# A nanobody against a Bacillales phage protein

The target was a phage protein from Bacillales, and the sequence used may represent a single domain of it.

Target sequence: MAVAELIGGLLEGILMSFPSKKNRTINNKFRLLRKESWYKEKYSALIQMNHSVRGFVEQTEIENILKDPEATKKFQIEFEKVLKKEDL

The binder was a nanobody of 118 residues, numbered here sequentially along the chain rather than by an antibody scheme.

Starting nanobody: QVQLVESGGGLVQAGGSLRLSCVVSGSPSNIYRMGWYRQAPGKQRELVAAITSSGRTRYVDSVKGRFTISKDNAKKTVYLQMNSLKPEDTADYFCNLLYYSGGLRLVWGQGTQVTVSS

Backbone model:
Amino acid sequence: MAVAELIGGLLEGILMSFPSKKNRTINNKFRLLRKESWYKEKYSALIQMNHSVRGFVEQTEIENILKDPEATKKFQIEFEKVLKKEDL
Amino acid sequence: QVQLVESGGGLVQAGGSLRLSCVVSGSPSNIYRMGWYRQAPGKQRELVAAITSSGRTRYVDSVKGRFTISKDNAKKTVYLQMNSLKPEDTADYFCNLLYYSGGLRLVWGQGTQVTVSS
């Protein structure tokens, strides 16, 4: 837990350098997710470096999904499946 | 590229009926939900009806018993049968599709206008 938070801080530092357009898009989607209490309180920033997690988030219409409560619940379910497949 | 095309809107008298169609083009797999939403001028877009891939339906209270959502999986089409139409049903009606393609995708159609005159 404390280690995961420290690693999360390091990951945010790396991602705040001059990233590609693709990385900026993904980082913005994670920023939107981190504003949600159900996300912020449950998930470590460490998962944001996993390539499958980043791919899933990149391909998800996060802003539109978060405006739709039923789509948000489906996102939570599918996100957990991605995490489980990646042993996170 | 996945696209949604609505049709079937128009002008109708109160108490009348319309059937909206939404055709899904492209080849989306893993469709989770198709739905109809509506937006009256100056109002937020609201859910009207939704149908899941398994056929489970949900309706906003104001349309229960009057509207029926259905789908034809072979034609990749969702329908909204609207009966006993009221002036307050007047709105732009939008189809949407929630599906998985590497992530969750939420696609909207361009809308079809329904106008119910008294």
């Amino acid at each position: 837990m404390a280690v995961a938070e420290l690693i999360g801080g390091l990951l945010e530092g790396i991602l705040m350098s001059f990233p590609s357009k693709k990385n900026r898009t993904i980082n913005n989607k994670f920023r939107l997710l981190r504003k949600e209490s159900w996300y912020k309180e449950k998930y470590s920033a460490l998962i944001q470096m996993n390539h499958s997690v980043r791919g899933f988030v990149e391909q998800t219409e996060i802003e539109n999904i978060l405006k739709d409560p039923e789509a948000t619940k489906k996102f939570q379910i599918e996100f957990e499946k991605v995490l489980k497949k990646e042993d996170l | 590229q996945v696209q949604l095309v609505e049709s079937g809107g128009g002008l109708v008298q109160a108490g009348g009926s319309l059937r909206l169609s939404c055709v899904v083009s492209g080849s989306p797999s893993n469709i989770y939900r198709m739905g109809w939403y509506r937006q009256a001028p100056g109002k937020q877009r609201e859910l009207v009806a939704a149908i899941t891939s398994s056929g489970r339906t949900r309706y906003v209270d104001s349309v229960k018993g009057r509207f029926t959502i259905s789908k034809d999986n072979a034609k990749k089409t969702v329908y909204l049968q609207m009966n006993s139409l009221k002036p307050e049903d007047t709105a732009d009606y939008f189809c949407n599709l929630l599906y998985y393609s590497g992530g969750l995708r939420l696609v909207w159609g361009q809308g079809t206008q329904v106008t119910v005159s008294s």

The site lay in the target's C-terminal half. Helices supplied the nonpolar F56, I65, A71 and F75, the polar Q59 and N64, and the charged E70, K74 and E78, while loops supplied T60, E61 and D68.

All structures, and all verdicts on whether binding rose, fell or held steady, came from computation rather than experiment. Each round altered the best design so far, called the parent, and was compared with it.

## The CDR3 loop and its CDR1 neighbors

Round 1 made the substitution G102R in the nanobody's CDR3, where the glycine only grazed target G55, F56 and Q59. The variant was predicted to bind worse. It could not be placed on the target with confidence, so its contacts were unknown. The loop may have needed glycine's flexibility or small size.

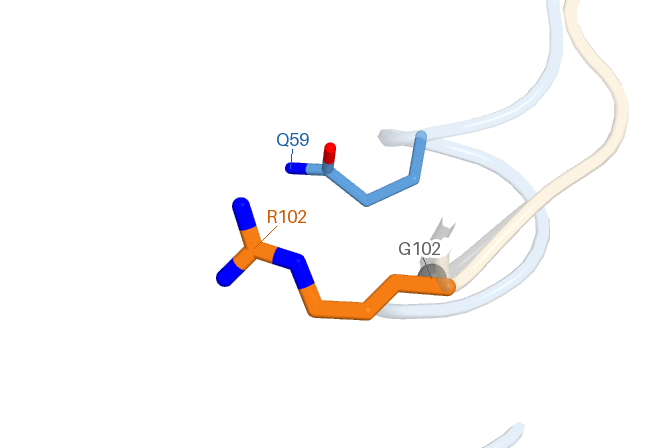
G102R beside target Q59, with the old side chain in gray, the new one in orange and target residues in blue, as in the other close-ups. Only one of the repeated predictions is pictured each time, with dashes for its possible hydrogen bonds; some don't hold up in repeat predictions, and the text doesn't count them.

Round 2 combined G102R with Y32L in CDR1, replacing a tyrosine that rested against target K74 and hydrogen-bonded to target E78. Predicted binding was weaker, again without a reliable pose. Leucine has no hydroxyl to offer a carboxylate, but G102R had been unfavorable alone, so the effect of Y32L remained unclear.

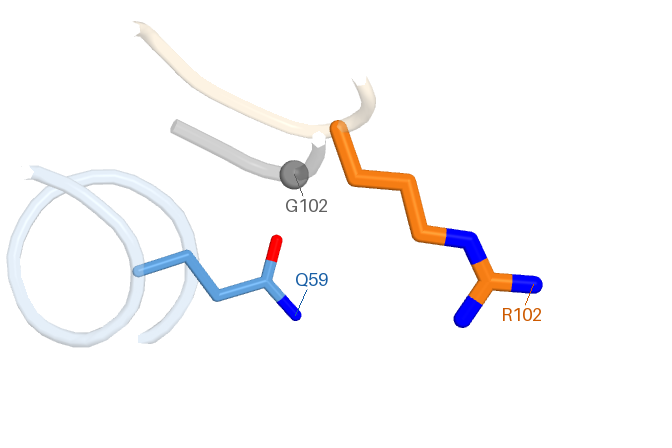
G102R near target Q59.

Round 3 tested L104F in CDR3. The leucine's backbone hydrogen-bonded to target T60 and to the backbone of target E61, and its side chain lay among target I65, K74 and F75. This design was predicted to bind worse, and its position was uncertain. A rigid ring may have fitted that surface less well than a branched aliphatic chain.

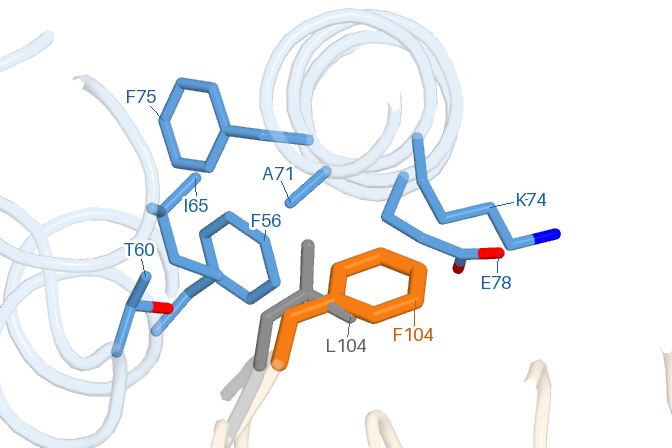
L104F, overlaid on the parent's pose, among target F56, T60, I65, A71, K74, F75 and E78.

Round 4 paired Y32N with G103L. The CDR1 tyrosine touched target K74 and E78, whereas the CDR3 glycine merely brushed target F56, Q59 and T60. Predicted binding weakened, and no dependable complex emerged. Either the lost aromatic surface or the added bulk in the loop could have been responsible.

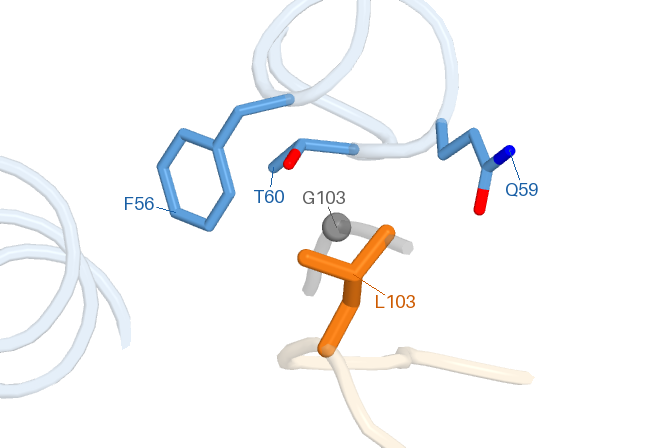
G103L next to target F56, Q59 and T60.

Round 5 reversed a charge in CDR1 with R33E. The arginine formed salt bridges with target D68 and E70. The glutamate variant was predicted to bind worse. Although no trustworthy pose was obtained, the likely reason was electrostatic: a negative side chain would repel the two carboxylates that arginine had attracted.

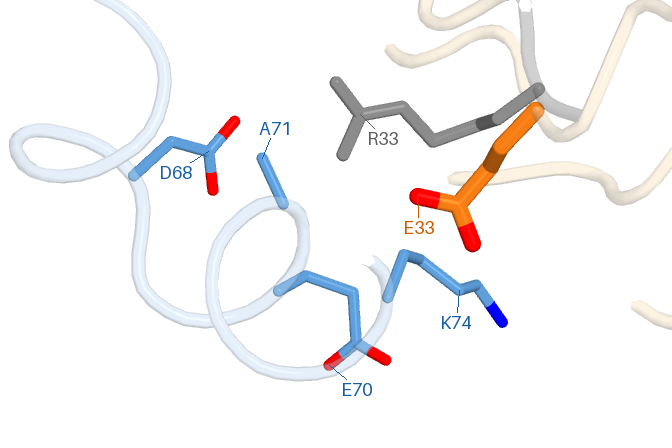
R33E with target D68, E70, A71 and K74.

Round 6 brought L98V and Y100F into CDR3. The leucine packed against target A71 and K74, and the tyrosine against target F56. Together they gave weaker predicted binding and no settled placement. Valine shortens the hydrophobic reach and phenylalanine removes a hydroxyl, but the two effects could not be separated.

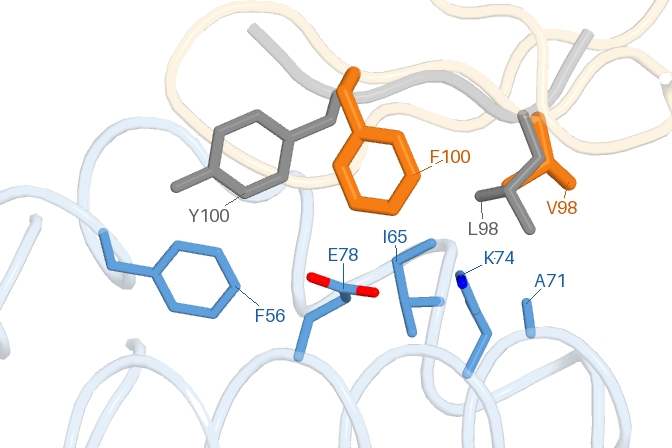
Y100F and L98V with target F56, I65, A71, K74 and E78.

Round 7 introduced S101E at a CDR3 serine that hardly touched target Q59. The design was predicted to bind worse and lacked a convincing pose. So marginal a contact explained little, though extra negative charge may have been unwelcome near an acidic site.

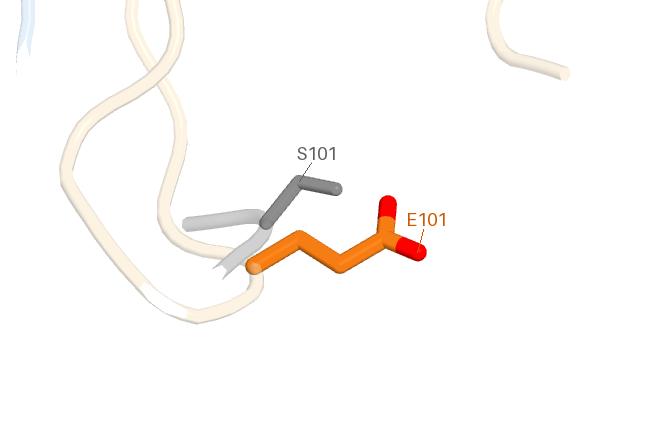
S101E, with no target residue close enough to be drawn.

Round 8 made L106A, trimming a CDR3 leucine that leaned on target N64. Predicted binding fell below the parent's, and the binding geometry was left undefined. Alanine's methyl group probably could not cover the surface that leucine had reached.

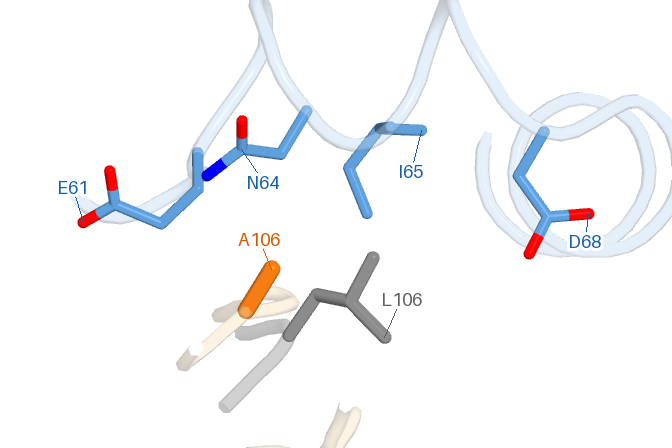
L106A facing target E61, N64, I65 and D68.

Round 9 tried G102N at the CDR3 glycine that skimmed target G55, F56 and Q59. This variant was predicted to bind worse, with no secure pose. Since a modest neutral side chain had fared poorly like the long charged one, the loop seemed to prefer glycine here. The starting design was still the parent.

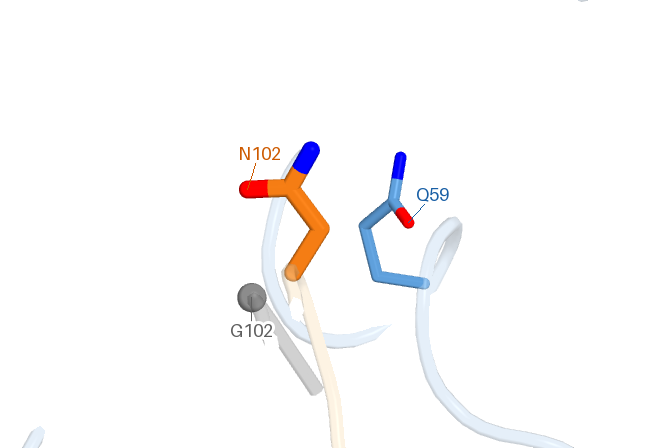
G102N, overlaid on the parent's pose, near target Q59.

## CDR2 and the rest of the binding face

Round 10 made T52Y in CDR2, where the threonine had no lasting contact with the target. Predicted binding was far stronger. The tyrosine both packed against target E70 and hydrogen-bonded to it, and nanobody Y100 gained packing against target E78. Tyrosine probably bridged a gap too wide for threonine, laying its ring along the glutamate while offering a hydrogen-bond donor. This variant became the parent.

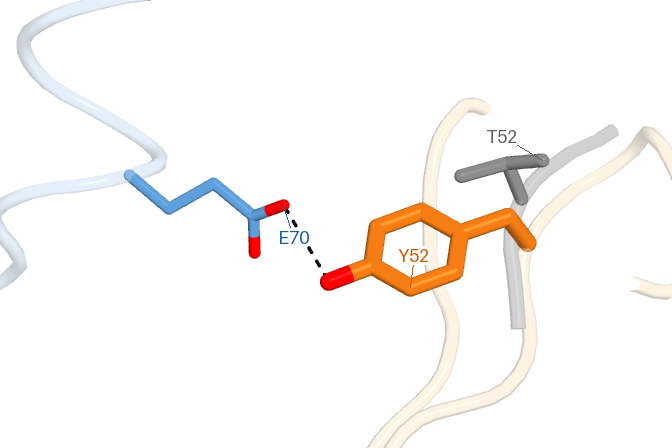
T52Y beside target E70.

Round 11 combined L104F and L106Q in CDR3. L104 lay against target I65, K74 and F75, with backbone bonds to target T60 and E61, and L106 now touched both N64 and I65 of the target. The pair was predicted to bind far worse and could not be positioned reliably. L104F had already been unfavorable, so any cost of the polar glutamine could not be singled out.

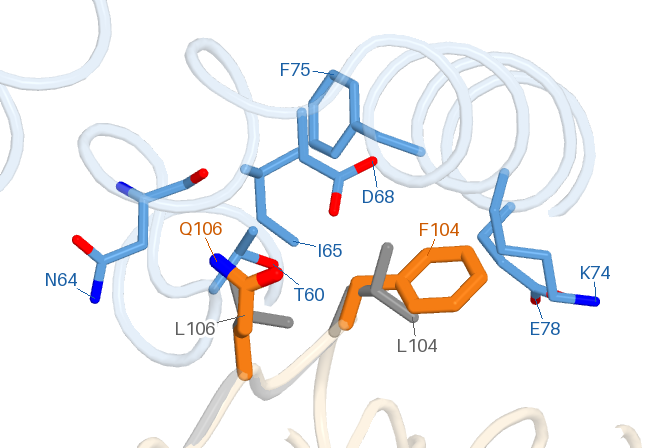
L104F and L106Q, overlaid on the parent's pose, with target T60, N64, I65, D68, K74, F75 and E78.

Round 12 joined M34L in CDR1 to Y100N in CDR3. The methionine made no steady target contact, while the tyrosine packed against target F56 and E78. The result was predicted to bind better. L34 likewise stayed off the target, but N100 hydrogen-bonded to target E78, and the backbone of nanobody L106 gained a bond to target E61. A compact amide may have suited the acidic neighbor, although an indirect effect of M34L was also possible. Both substitutions were carried forward.

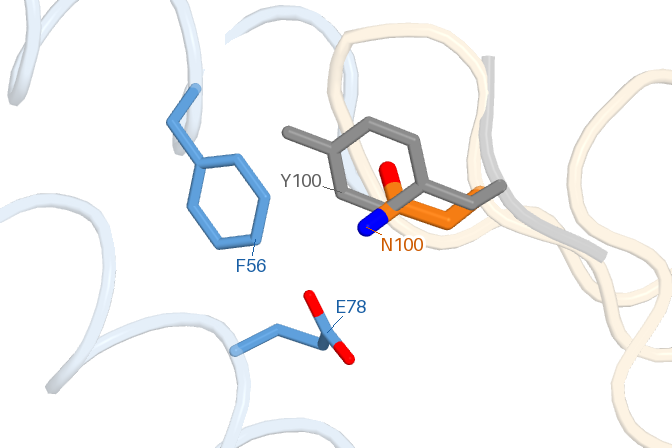
Y100N with target F56 and E78.

Round 13 tested R58Y with N100P. The CDR2 arginine, salt-bridged to target E70 in the starting design, by now barely reached it, and the CDR3 asparagine held its bond to target E78. Predicted binding was much weaker. Neither new residue kept a steady target contact, and the backbone bond from nanobody L106 to target E61 disappeared. Proline cannot donate a hydrogen bond and may have distorted the loop, but the loss of positive charge at position 58 could also have mattered.

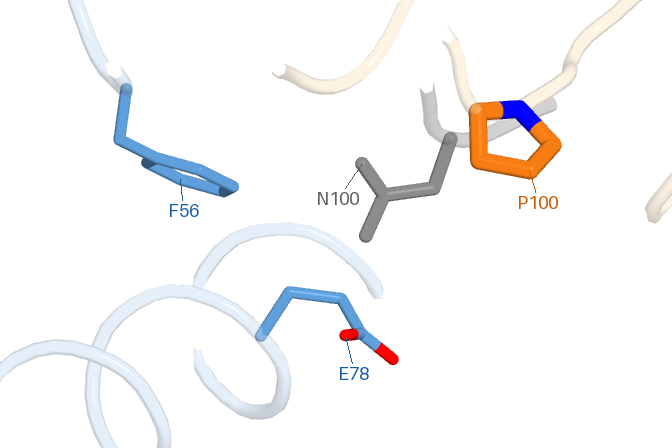
N100P with target F56 and E78.

Round 14 applied L104F alone to the current parent, whose leucine still packed against target I65, K74 and F75 and made backbone bonds to target T60 and E61. The variant was predicted to bind far worse. Phenylalanine retained all these contacts and added packing against target T60, A71 and E78, so the contacts did not explain the decline. Crowding was one possibility consistent with all the L104F variants; touching more residues did not imply a better fit.

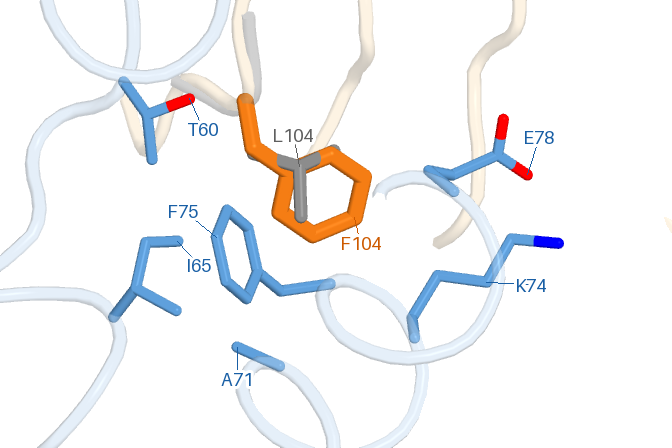
L104F among target T60, I65, A71, K74, F75 and E78.

Round 15 made Y52K, replacing the CDR2 tyrosine that packed against and hydrogen-bonded to target E70. Weaker binding was predicted. Despite its complementary charge, the lysine scarcely touched the glutamate. As with the original threonine, what seemed to be missing was a broad ring that held a donor within reach.

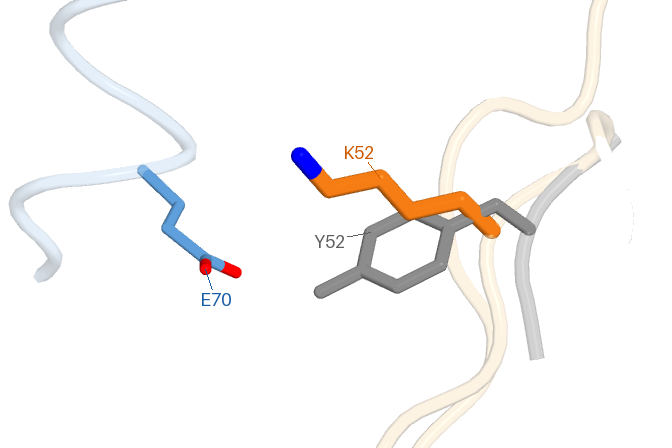
Y52K beside target E70.

## The flanks of CDR3

Round 16 combined L98F and R105G. In this parent the leucine packed only against target A71, while the arginine lay against target Q59 and hydrogen-bonded to it, including to its backbone. The design was predicted to bind better. F98 reached target I65, A71 and K74, whereas G105 only grazed target E61.

Elsewhere, nanobody L104 gained packing against target E78, and L106 gained packing against target D68 and moved its backbone bond from target E61 to N64. The bond from nanobody N100 to target E78 was lost. The ring may have filled space that leucine left open, and glycine may have let the loop resettle, but neither was tested alone. Both passed into the new parent.

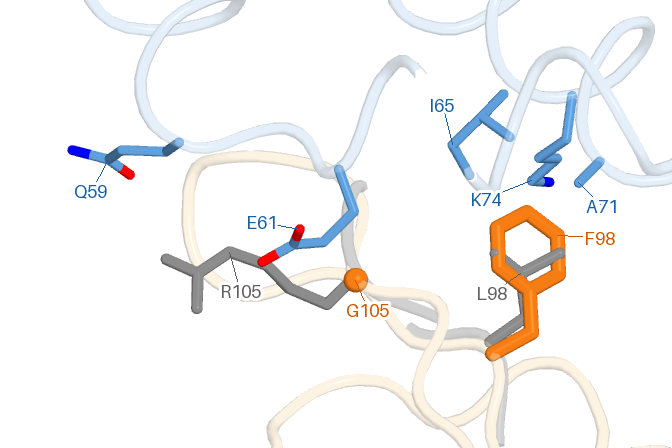
L98F and R105G with target Q59, E61, I65, A71 and K74.

Round 17 made L106F, where the CDR3 leucine packed against target N64, I65 and D68 and made a backbone bond to target N64. Predicted binding was weaker, and the parent was retained. Phenylalanine kept the packing on target N64 and I65 but exchanged D68 for A71, and its backbone bonded to target E61 instead. With alanine also unfavorable, the position appeared suited to a nonpolar side chain of intermediate size.

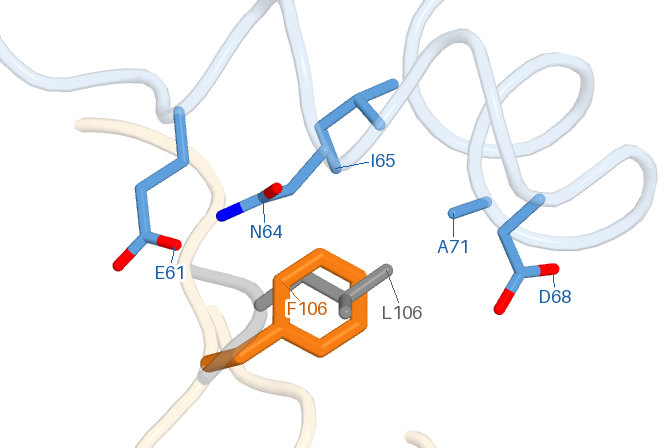
L106F with target E61, N64, I65, D68 and A71.

## The assembled interface

The best design came from round 16 and carried M34L, T52Y, L98F, Y100N and R105G. It was predicted to bind far better than the starting nanobody, with a confidently modelled interface.

Final nanobody: QVQLVESGGGLVQAGGSLRLSCVVSGSPSNIYRLGWYRQAPGKQRELVAAIYSSGRTRYVDSVKGRFTISKDNAKKTVYLQMNSLKPEDTADYFCNLFYNSGGLGLVWGQGTQVTVSS

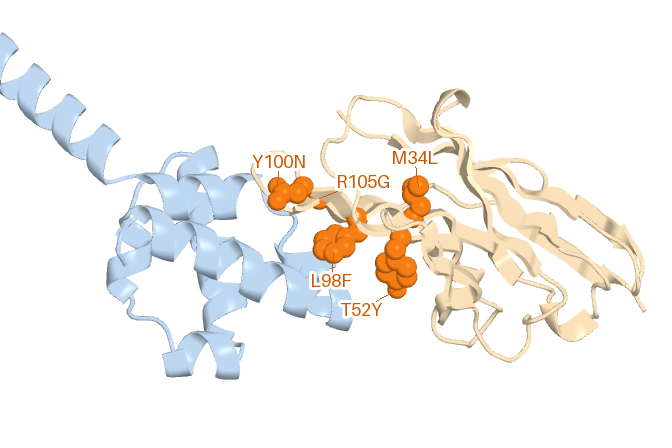
The final complex, with the target in pale blue, the nanobody in pale orange and the side chains that differ from the start as orange spheres.

At the target's acidic D68 and E70, the predictions favored an arginine at nanobody position 33, salt-bridged to both, and a tyrosine at position 52, packed against and hydrogen-bonded to E70. T52Y was the only improvement traceable to a single substitution. Nanobody Y32 stayed against target K74, and both designs that replaced it were predicted to bind worse, though each carried another change.

Along the target's nonpolar surface, the predictions favored side chains matched in size to each position. Nanobody F98, introduced together with G105, covered target I65, A71 and K74. L104 packed against target K74, F75 and E78 while its backbone bonded to target T60 and E61. L106 lay against target N64, I65 and D68, with a backbone bond to N64. Side-chain hydrogen bonds from nanobody positions 100 and 105 appeared dispensable.

The predictions argued against glutamate at nanobody positions 33 and 101, lysine at 52, arginine or asparagine in place of G102, phenylalanine at 104, and either alanine or phenylalanine at 106. Overall, they favored a positive charge and a tyrosine at the acidic patch, with closely fitting hydrophobic side chains on a CDR3 held by backbone hydrogen bonds.